# Designing a minibinder against a pufferfish Ig-like domain

A tryptophan sits beside a phenylalanine on a loop of the target, an Ig-like domain-containing protein from Tetraodontidae. A helical, 77-residue minibinder faces this loop.

Target sequence: IAAGTGLISVLLAPAVGERSSSREVVGYVGQNVTLSCTYDTKDGQLPACWGRGSVPVSGCSQQLISSDGGGIKEGSRVSSRYQLLGRLDEGDVSLTILDITADDAGTYGCRVEIVGWFNDEKHQINLVVKEG

Starting binder: DWKKRYEKFRKSGGKGYSEEELIKEAKFFEKVAKENGFSQEELKAYKHIMEKALDNGEKLYAVILPVIDDIVAKILQ

Co-folded model of the target and the binder:
């Protein structure tokens, strides 16, 4: 995704008809934090990914972890600090970040691959990290 | 019915359509493809192709048109 003026407005507006939201979460250095992402499982358990930054047109940027719908995709977890601890069969693909530091602050993107064209759910969460 | 809609869309290739109108056309032809026997795997492949093209900076009408053309060509074979 380009960060230029025209494409930024496309990214923040659901430019391709996909649903999106943004939220803020506050965490404290040394604690675990959970960034919520849930979806309706009416069409089964669906692939999802988490990455740093806003959610691009395809996939996730700077991907941290992904699920293929049935479980965490082999090799997708870039650090043991990133966990999907929710009930995947209930559509809970929330990201838990263990033992956060100031470097963990910033925007995270969750993408759920909803069946059909231009239907993916895109959620952006800004993590604010405080020293305690 | 879909043939007339395709002919209208194809005249401009989607140039001048709003983003909302382009998405509506894409979704309509996704439905047409389903009704004409395209598999979910084929539809997912088109989805992936469109997403990669958009990620490369291609304009929405330019991404959607070749997909619709390919679907129509296969239906009319």
């Amino acid at each position: 995704i380009a960060a230029g003026t025209g494409l930024i407005s496309v990214l923040l507006a659901p430019a391709v008809g996909e649903r999106s939201s943004s939220r803020e979460v506050v965490g404290y250095v040394g604690q675990n934090v959970t960034l919520s992402c849930t979806y309706d499982t009416k069409d089964g358990q669906l692939p999802a990914c988490w990455g740093r930054g806003s959610v691009p047109v395809s996939g996730c940027s700077q991907q941290l972890i992904s699920s293929d719908g049935g479980g965490i995709k082999e090799g997708s977890r870039v650090s043991s600090r990133y966990q999907l601890l929710g009930r995947l069969d209930e559509g809970d693909v929330s990201l838990t970040i263990l033992d956060i530091t100031a470097d963990d602050a910033g925007t995270y993107g969750c993408r759920v691959e909803i069946v059909g064209w231009f239907n993916d759910e895109k959620h952006q969460i800004n993590l604010v990290v405080k020293e305690g | 019915d879909w043939k007339k809609r395709y002919e209208k869309f194809r005249k401009s290739g989607g140039k001048g359509y709003s983003e909302e109108e382009l998405i509506k056309e894409a979704k309509f032809f996704e439905k047409v493809a389903k009704e004409n026997g395209f598999s979910q795997e084929e539809l997912k492949a088109y989805k992936h192709i469109m997403e990669k093209a958009l990620d490369n900076g291609e304009k929405l009408y330019a991404v959607i048109l070749p997909v619709i053309d390919d679907i129509v060509a296969k239906i009319l074979q």

Every structure and outcome here is computed, with nothing measured in a lab.

Initially, binder helices 2, 3 and 4 surround the target's W117 and F118. Each variant is compared with the parent, the best design so far. Replacements are always in the binder, and residues numbered above 77 are the target's.

## I23V+E30M+E51A+L60Y

Q: What do these replacements across helices 2–4 do?

A: Predicted affinity decreases sharply, and no reliable pose emerges. Alanine cannot keep E51's salt bridge to R111, nor methionine E30's hydrogen bond to the W117 backbone. I23 and L60 both lay against F118, so blame cannot be assigned.

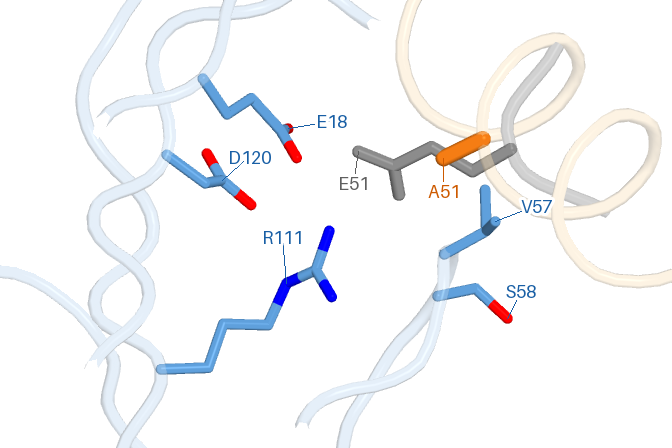
E51A overlaid on the parent's pose near target R111 and D120, with the old side chain gray, the new orange and target residues blue. The close-ups each come from a single predicted structure, whose polar contacts are dashed; the text counts only contacts that most of the models share.

## M50L

Q: How does leucine fare here in helix 3?

A: Predicted binding is essentially unchanged, so the parent stays. Leucine covers W117 and F118 as methionine did, and binder L54 now reaches F118. Either hydrophobic side chain apparently serves.

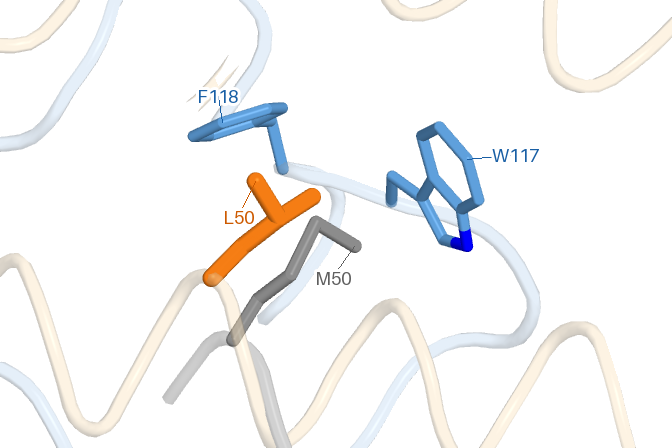
M50L beside target W117 and F118.

## E30Y+L54W+D55M+L60W

Q: What follows from these larger interface residues?

A: They are expected to reduce affinity. Both tryptophans touch F118, and M55 meets target V57 and S58. However, Y30 lacks glutamate's bond to the W117 backbone, while binder K27 and K47 lose hydrogen bonds to N119 and G116. Added hydrophobic surface may not repay those losses.

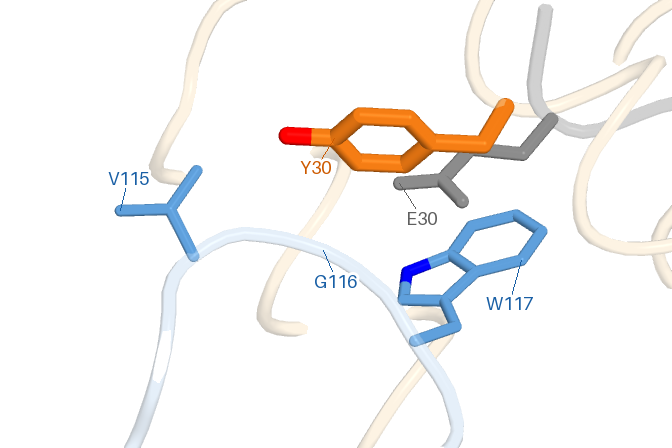
E30Y beside target V115, G116 and W117.

## A26R+E30V+M50Y+D55Q

Q: How do helices 2 and 3 take this set?

A: The calculation strongly disfavors it and finds no dependable pose. Arginine may crowd F118 where A26 fitted, and valine cannot form E30's hydrogen bond, but neither is tested alone.

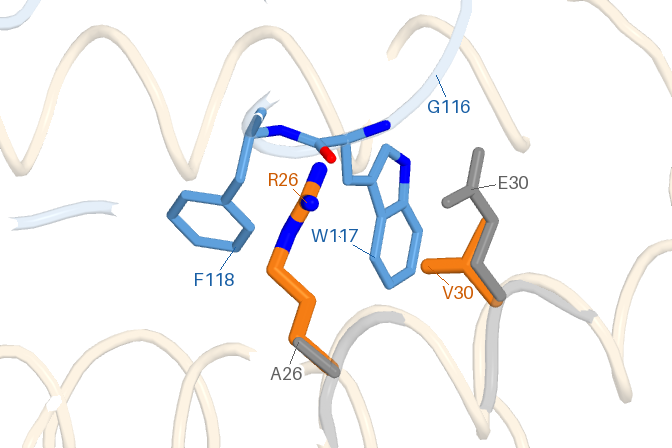
E30V and A26R overlaid on the parent's pose near target G116, W117 and F118.

## E30M+L54Y+D55L+L60Y

Q: What about this combination in helices 2–4?

A: By the model, it is far less likely to bind, with an uncertain pose. E30's hydrogen-bonding group is gone, and tyrosines may be too bulky where leucines met target V57 and F118.

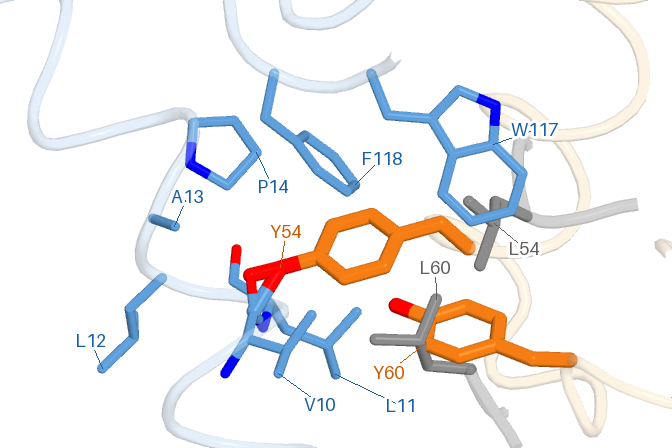
L54Y and L60Y with target V10 through P14, W117 and F118.

## K47I

Q: What does isoleucine do here in helix 3?

A: Predicted binding is weaker. Lysine hydrogen-bonds to the backbone of I114 and G116 and pairs with D120. Isoleucine rests against W117 and F118 but makes none of those bonds, suggesting that the charged tip matters.

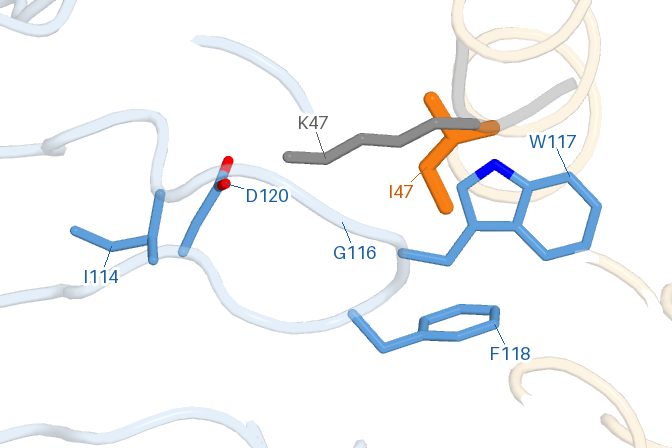
K47I near target I114, G116, W117, F118 and D120.

## D55A

Q: How does alanine fare late in helix 3?

A: Predicted affinity increases, and this variant becomes the parent. Both side chains only graze target V57 and S58, so contacts do not explain the gain. Possibly alanine steadies the helix or removes an unpaired charge beside the valine.

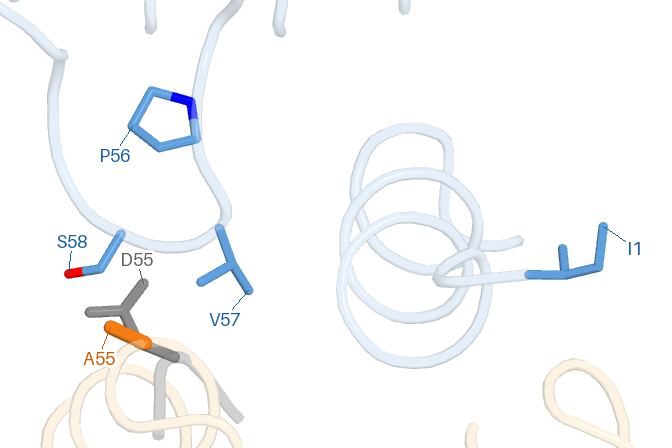
D55A near target P56, V57 and S58.

## E20S+K27E+K47Q+I71L

Q: What happens with these replacements in helices 2–4?

A: Predicted binding is much weaker. Q47 still touches W117 but lacks lysine's backbone bonds and salt bridge. E27 gives up F118 and N119, and S20 leaves target V16. L71 keeps its W117 contact, making the lost interactions likelier causes.

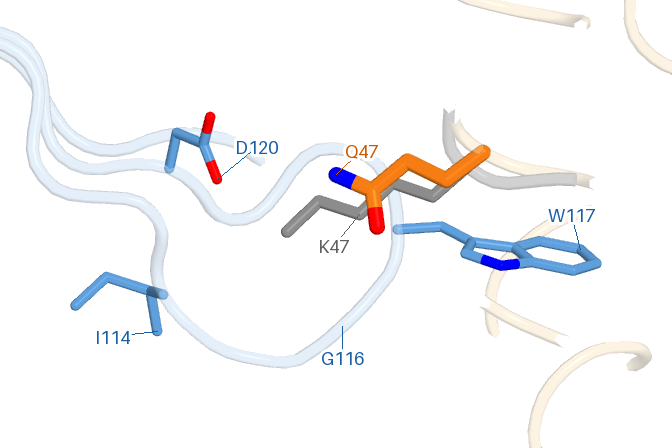
K47Q near target I114, G116, W117 and D120.

## E7D+H48N+M50L+A55E

Q: What is the effect of this set in helices 1 and 3?

A: The calculation disfavors it. E55 gains a hydrogen bond to target S58, L50 keeps both aromatic contacts, and positions 7 and 48 stay off the interface. Restoring an acid at 55 may be the cost, though this is not isolated.

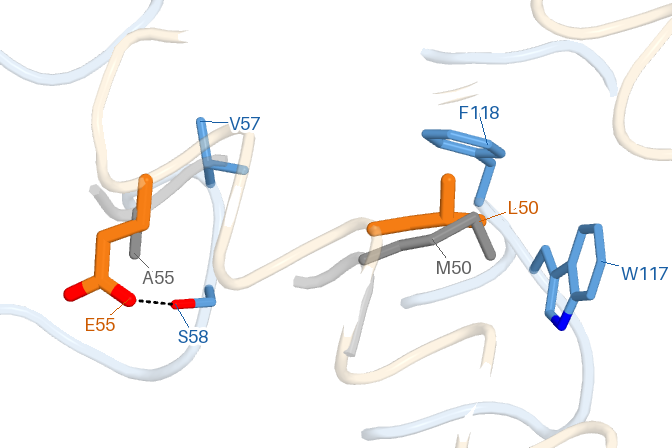
M50L and A55E with target V57, S58, W117 and F118.

## E51P

Q: How does proline fare within helix 3?

A: It is expected to reduce affinity. Proline touches target S58, but the R111 salt bridge disappears, as does binder K27's bond to N119. E51 seems useful despite the like-charged D120 nearby, although proline may also distort the helix.

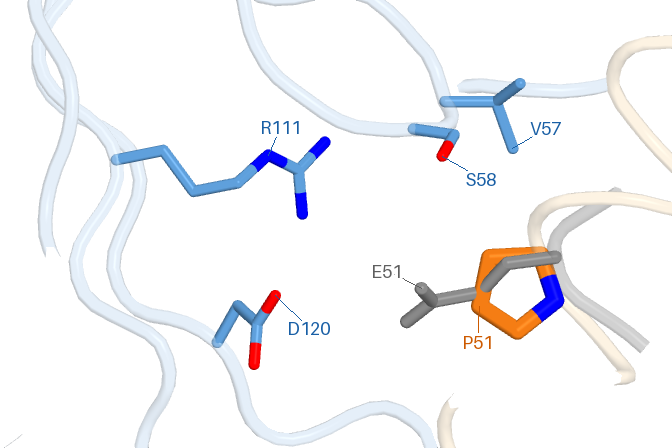
E51P near target V57, S58, R111 and D120.

## F29M

Q: What does methionine do here in helix 2?

A: Predicted affinity holds about level, and the parent stays. Neither side chain has a lasting target contact, and a new touch between binder I64 and F118 brings no evident benefit.

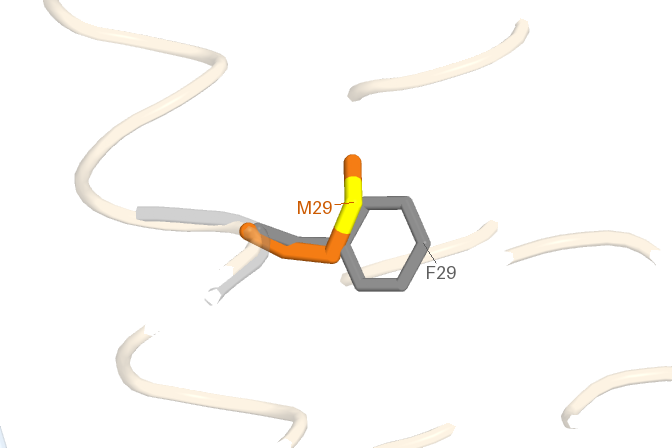
F29M, with no target residue close enough to draw.

## A55W

Q: How does tryptophan compare with alanine in helix 3?

A: Predicted affinity decreases steeply. Tryptophan lies against target P56 and V57, making more contact than alanine did. Its bulk may keep the binder from seating well.

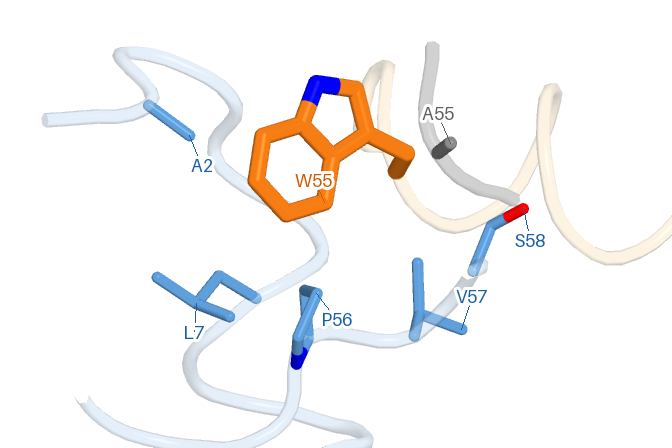
A55W near target P56, V57 and S58.

## G14D+M50L+L60F+I68K

Q: What comes of these loop and helix replacements?

A: The variant is far less likely to bind, by the model, and has no trustworthy pose. M50L was neutral alone. F60 might crowd F118, while D14 and K68, at positions away from the target, might disturb the fold.

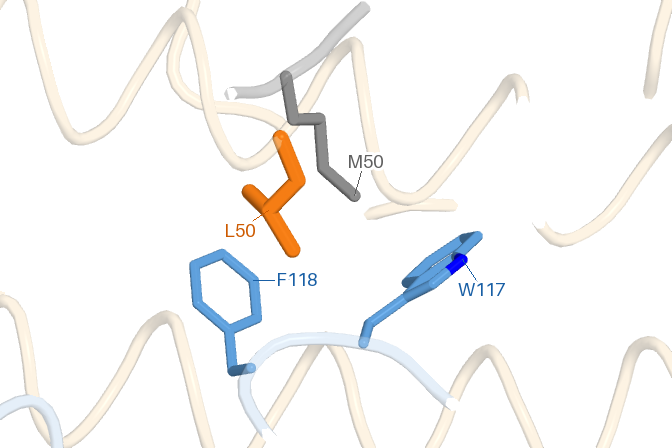
M50L overlaid on the parent's pose beside target W117 and F118.

## E30L+K47M+M50L+E51Y

Q: What do these do in helices 2 and 3?

A: They are expected to reduce affinity greatly, and the pose is unresolved. The charged groups that bonded to the loop backbone, D120 and R111 all vanish, which plausibly removes what orients the binder.

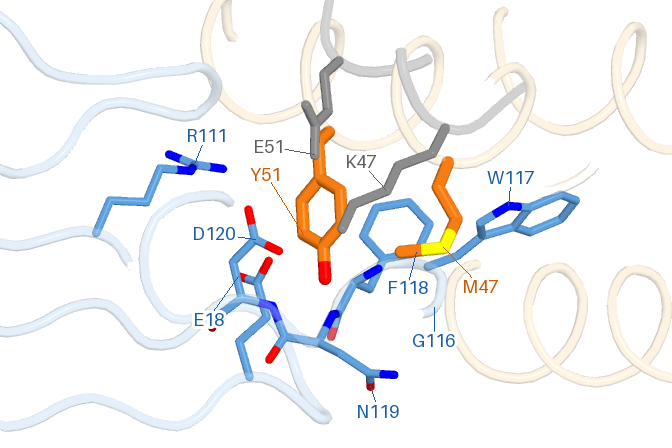
E51Y and K47M overlaid on the parent's pose near target R111, W117 and D120.

## H48F+K59N+P66K+I68M

Q: What results from this set spanning helix 3, a loop and helix 4?

A: Predicted binding is stronger, making this the new parent. None of these positions steadily touches the target. Binder L54 and I64 gain contact with F118, while K27 loses its N119 bond and I23 leaves target A15. Removing a helical proline may help the fold, but no single replacement can be credited.

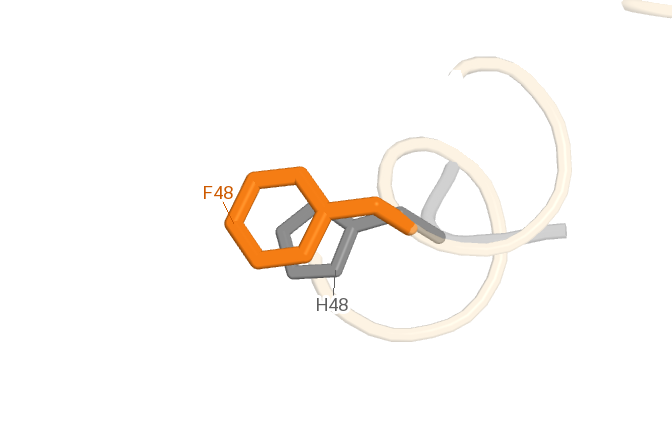
H48F, with no target residue close enough to draw.

## A26G+L43V+G57R+L60M

Q: How does this set in helices 2–4 and a loop fare?

A: The calculation heavily disfavors it. G26 only brushes the aromatic pair, and M60 and binder I64 lose F118. V43 keeps the backbone bond to W117, and binder R57 makes no steady contact. A looser pocket around F118 is a plausible cause.

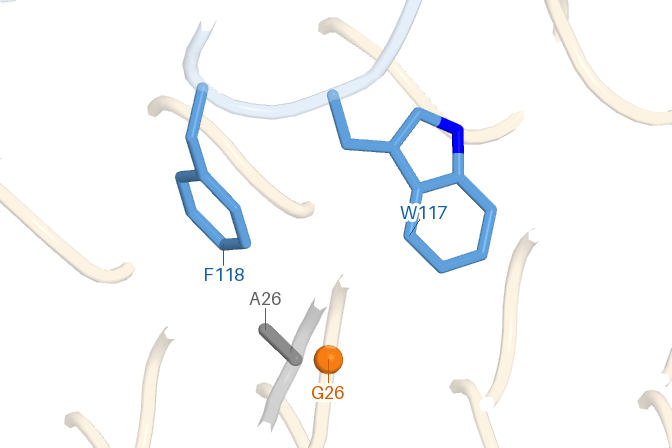
A26G beside target W117 and F118.

## K15E+E42L+F48D+M50L

Q: What do these loop and helix 3 replacements bring?

A: Predicted binding is far weaker. Only position 50 touches the target, and it keeps its contacts. Yet binder E51 leaves R111 for F118, and A26 and L60 lose F118, suggesting that the outlying replacements shift the interface indirectly.

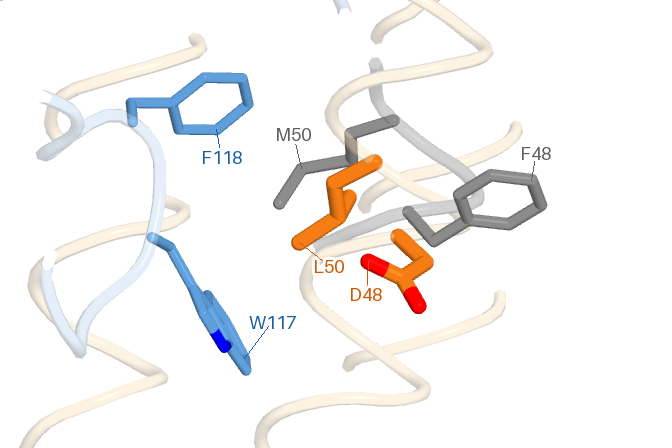
M50L and F48D with target W117 and F118.

## Q40E+M50L+N56Y+L60F

Q: What is the effect of these in helices 3 and 4?

A: Predicted affinity decreases markedly. E40 still skims V115, Y56 stays off the target, and L50 and F60 retain their aromatic contacts. However, binder A26 and I64 lose F118, and E51's salt bridge breaks. The larger ring at 60 may reshape the pocket, though it is never tested alone.

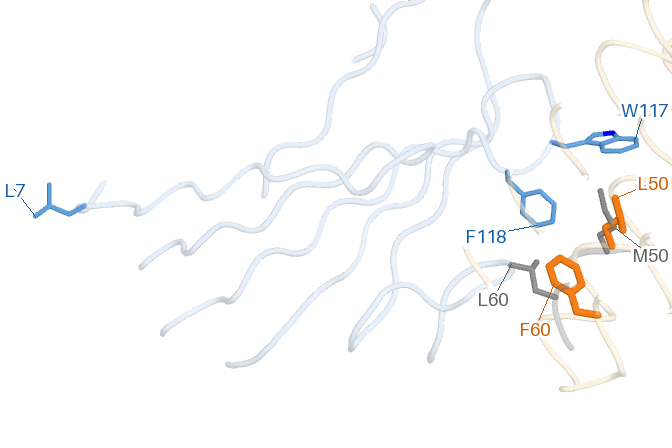
M50L and L60F with target L7, W117 and F118.

## The resulting design

The best design carries D55A+H48F+K59N+P66K+I68M. Its interface is modelled with confidence, and its predicted binding is much stronger than the start's.

Final binder: DWKKRYEKFRKSGGKGYSEEELIKEAKFFEKVAKENGFSQEELKAYKFIMEKALANGENLYAVILKVMDDIVAKILQ

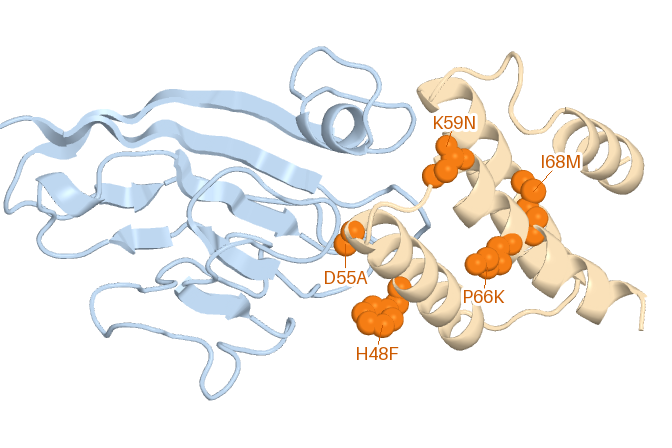
The final complex, with the target pale blue, the binder pale orange and side chains that differ from the start as orange spheres.

## What this target wants

The predictions favor a hydrophobic pocket around the target's aromatic pair. Binder Y46, V67 and I71 meet W117, while I23, A26, L54, L60 and I64 meet F118. Position 50 spans both and accepts methionine or leucine.

They also favor polar anchors: binder K47 for the loop backbone and D120, E51 for R111, and E30 for the W117 backbone, with L43's backbone bonding to W117 too. Single replacements support K47 and, less cleanly, E51. Evidence for E30 comes only from combinations.

At binder position 55, the calculation prefers small, uncharged alanine. It argues against bulk there, proline at 51, trading charged anchors for hydrophobic contact and, tentatively, aromatics at 60. Positions away from the target deserve attention too, since they can shift predicted affinity.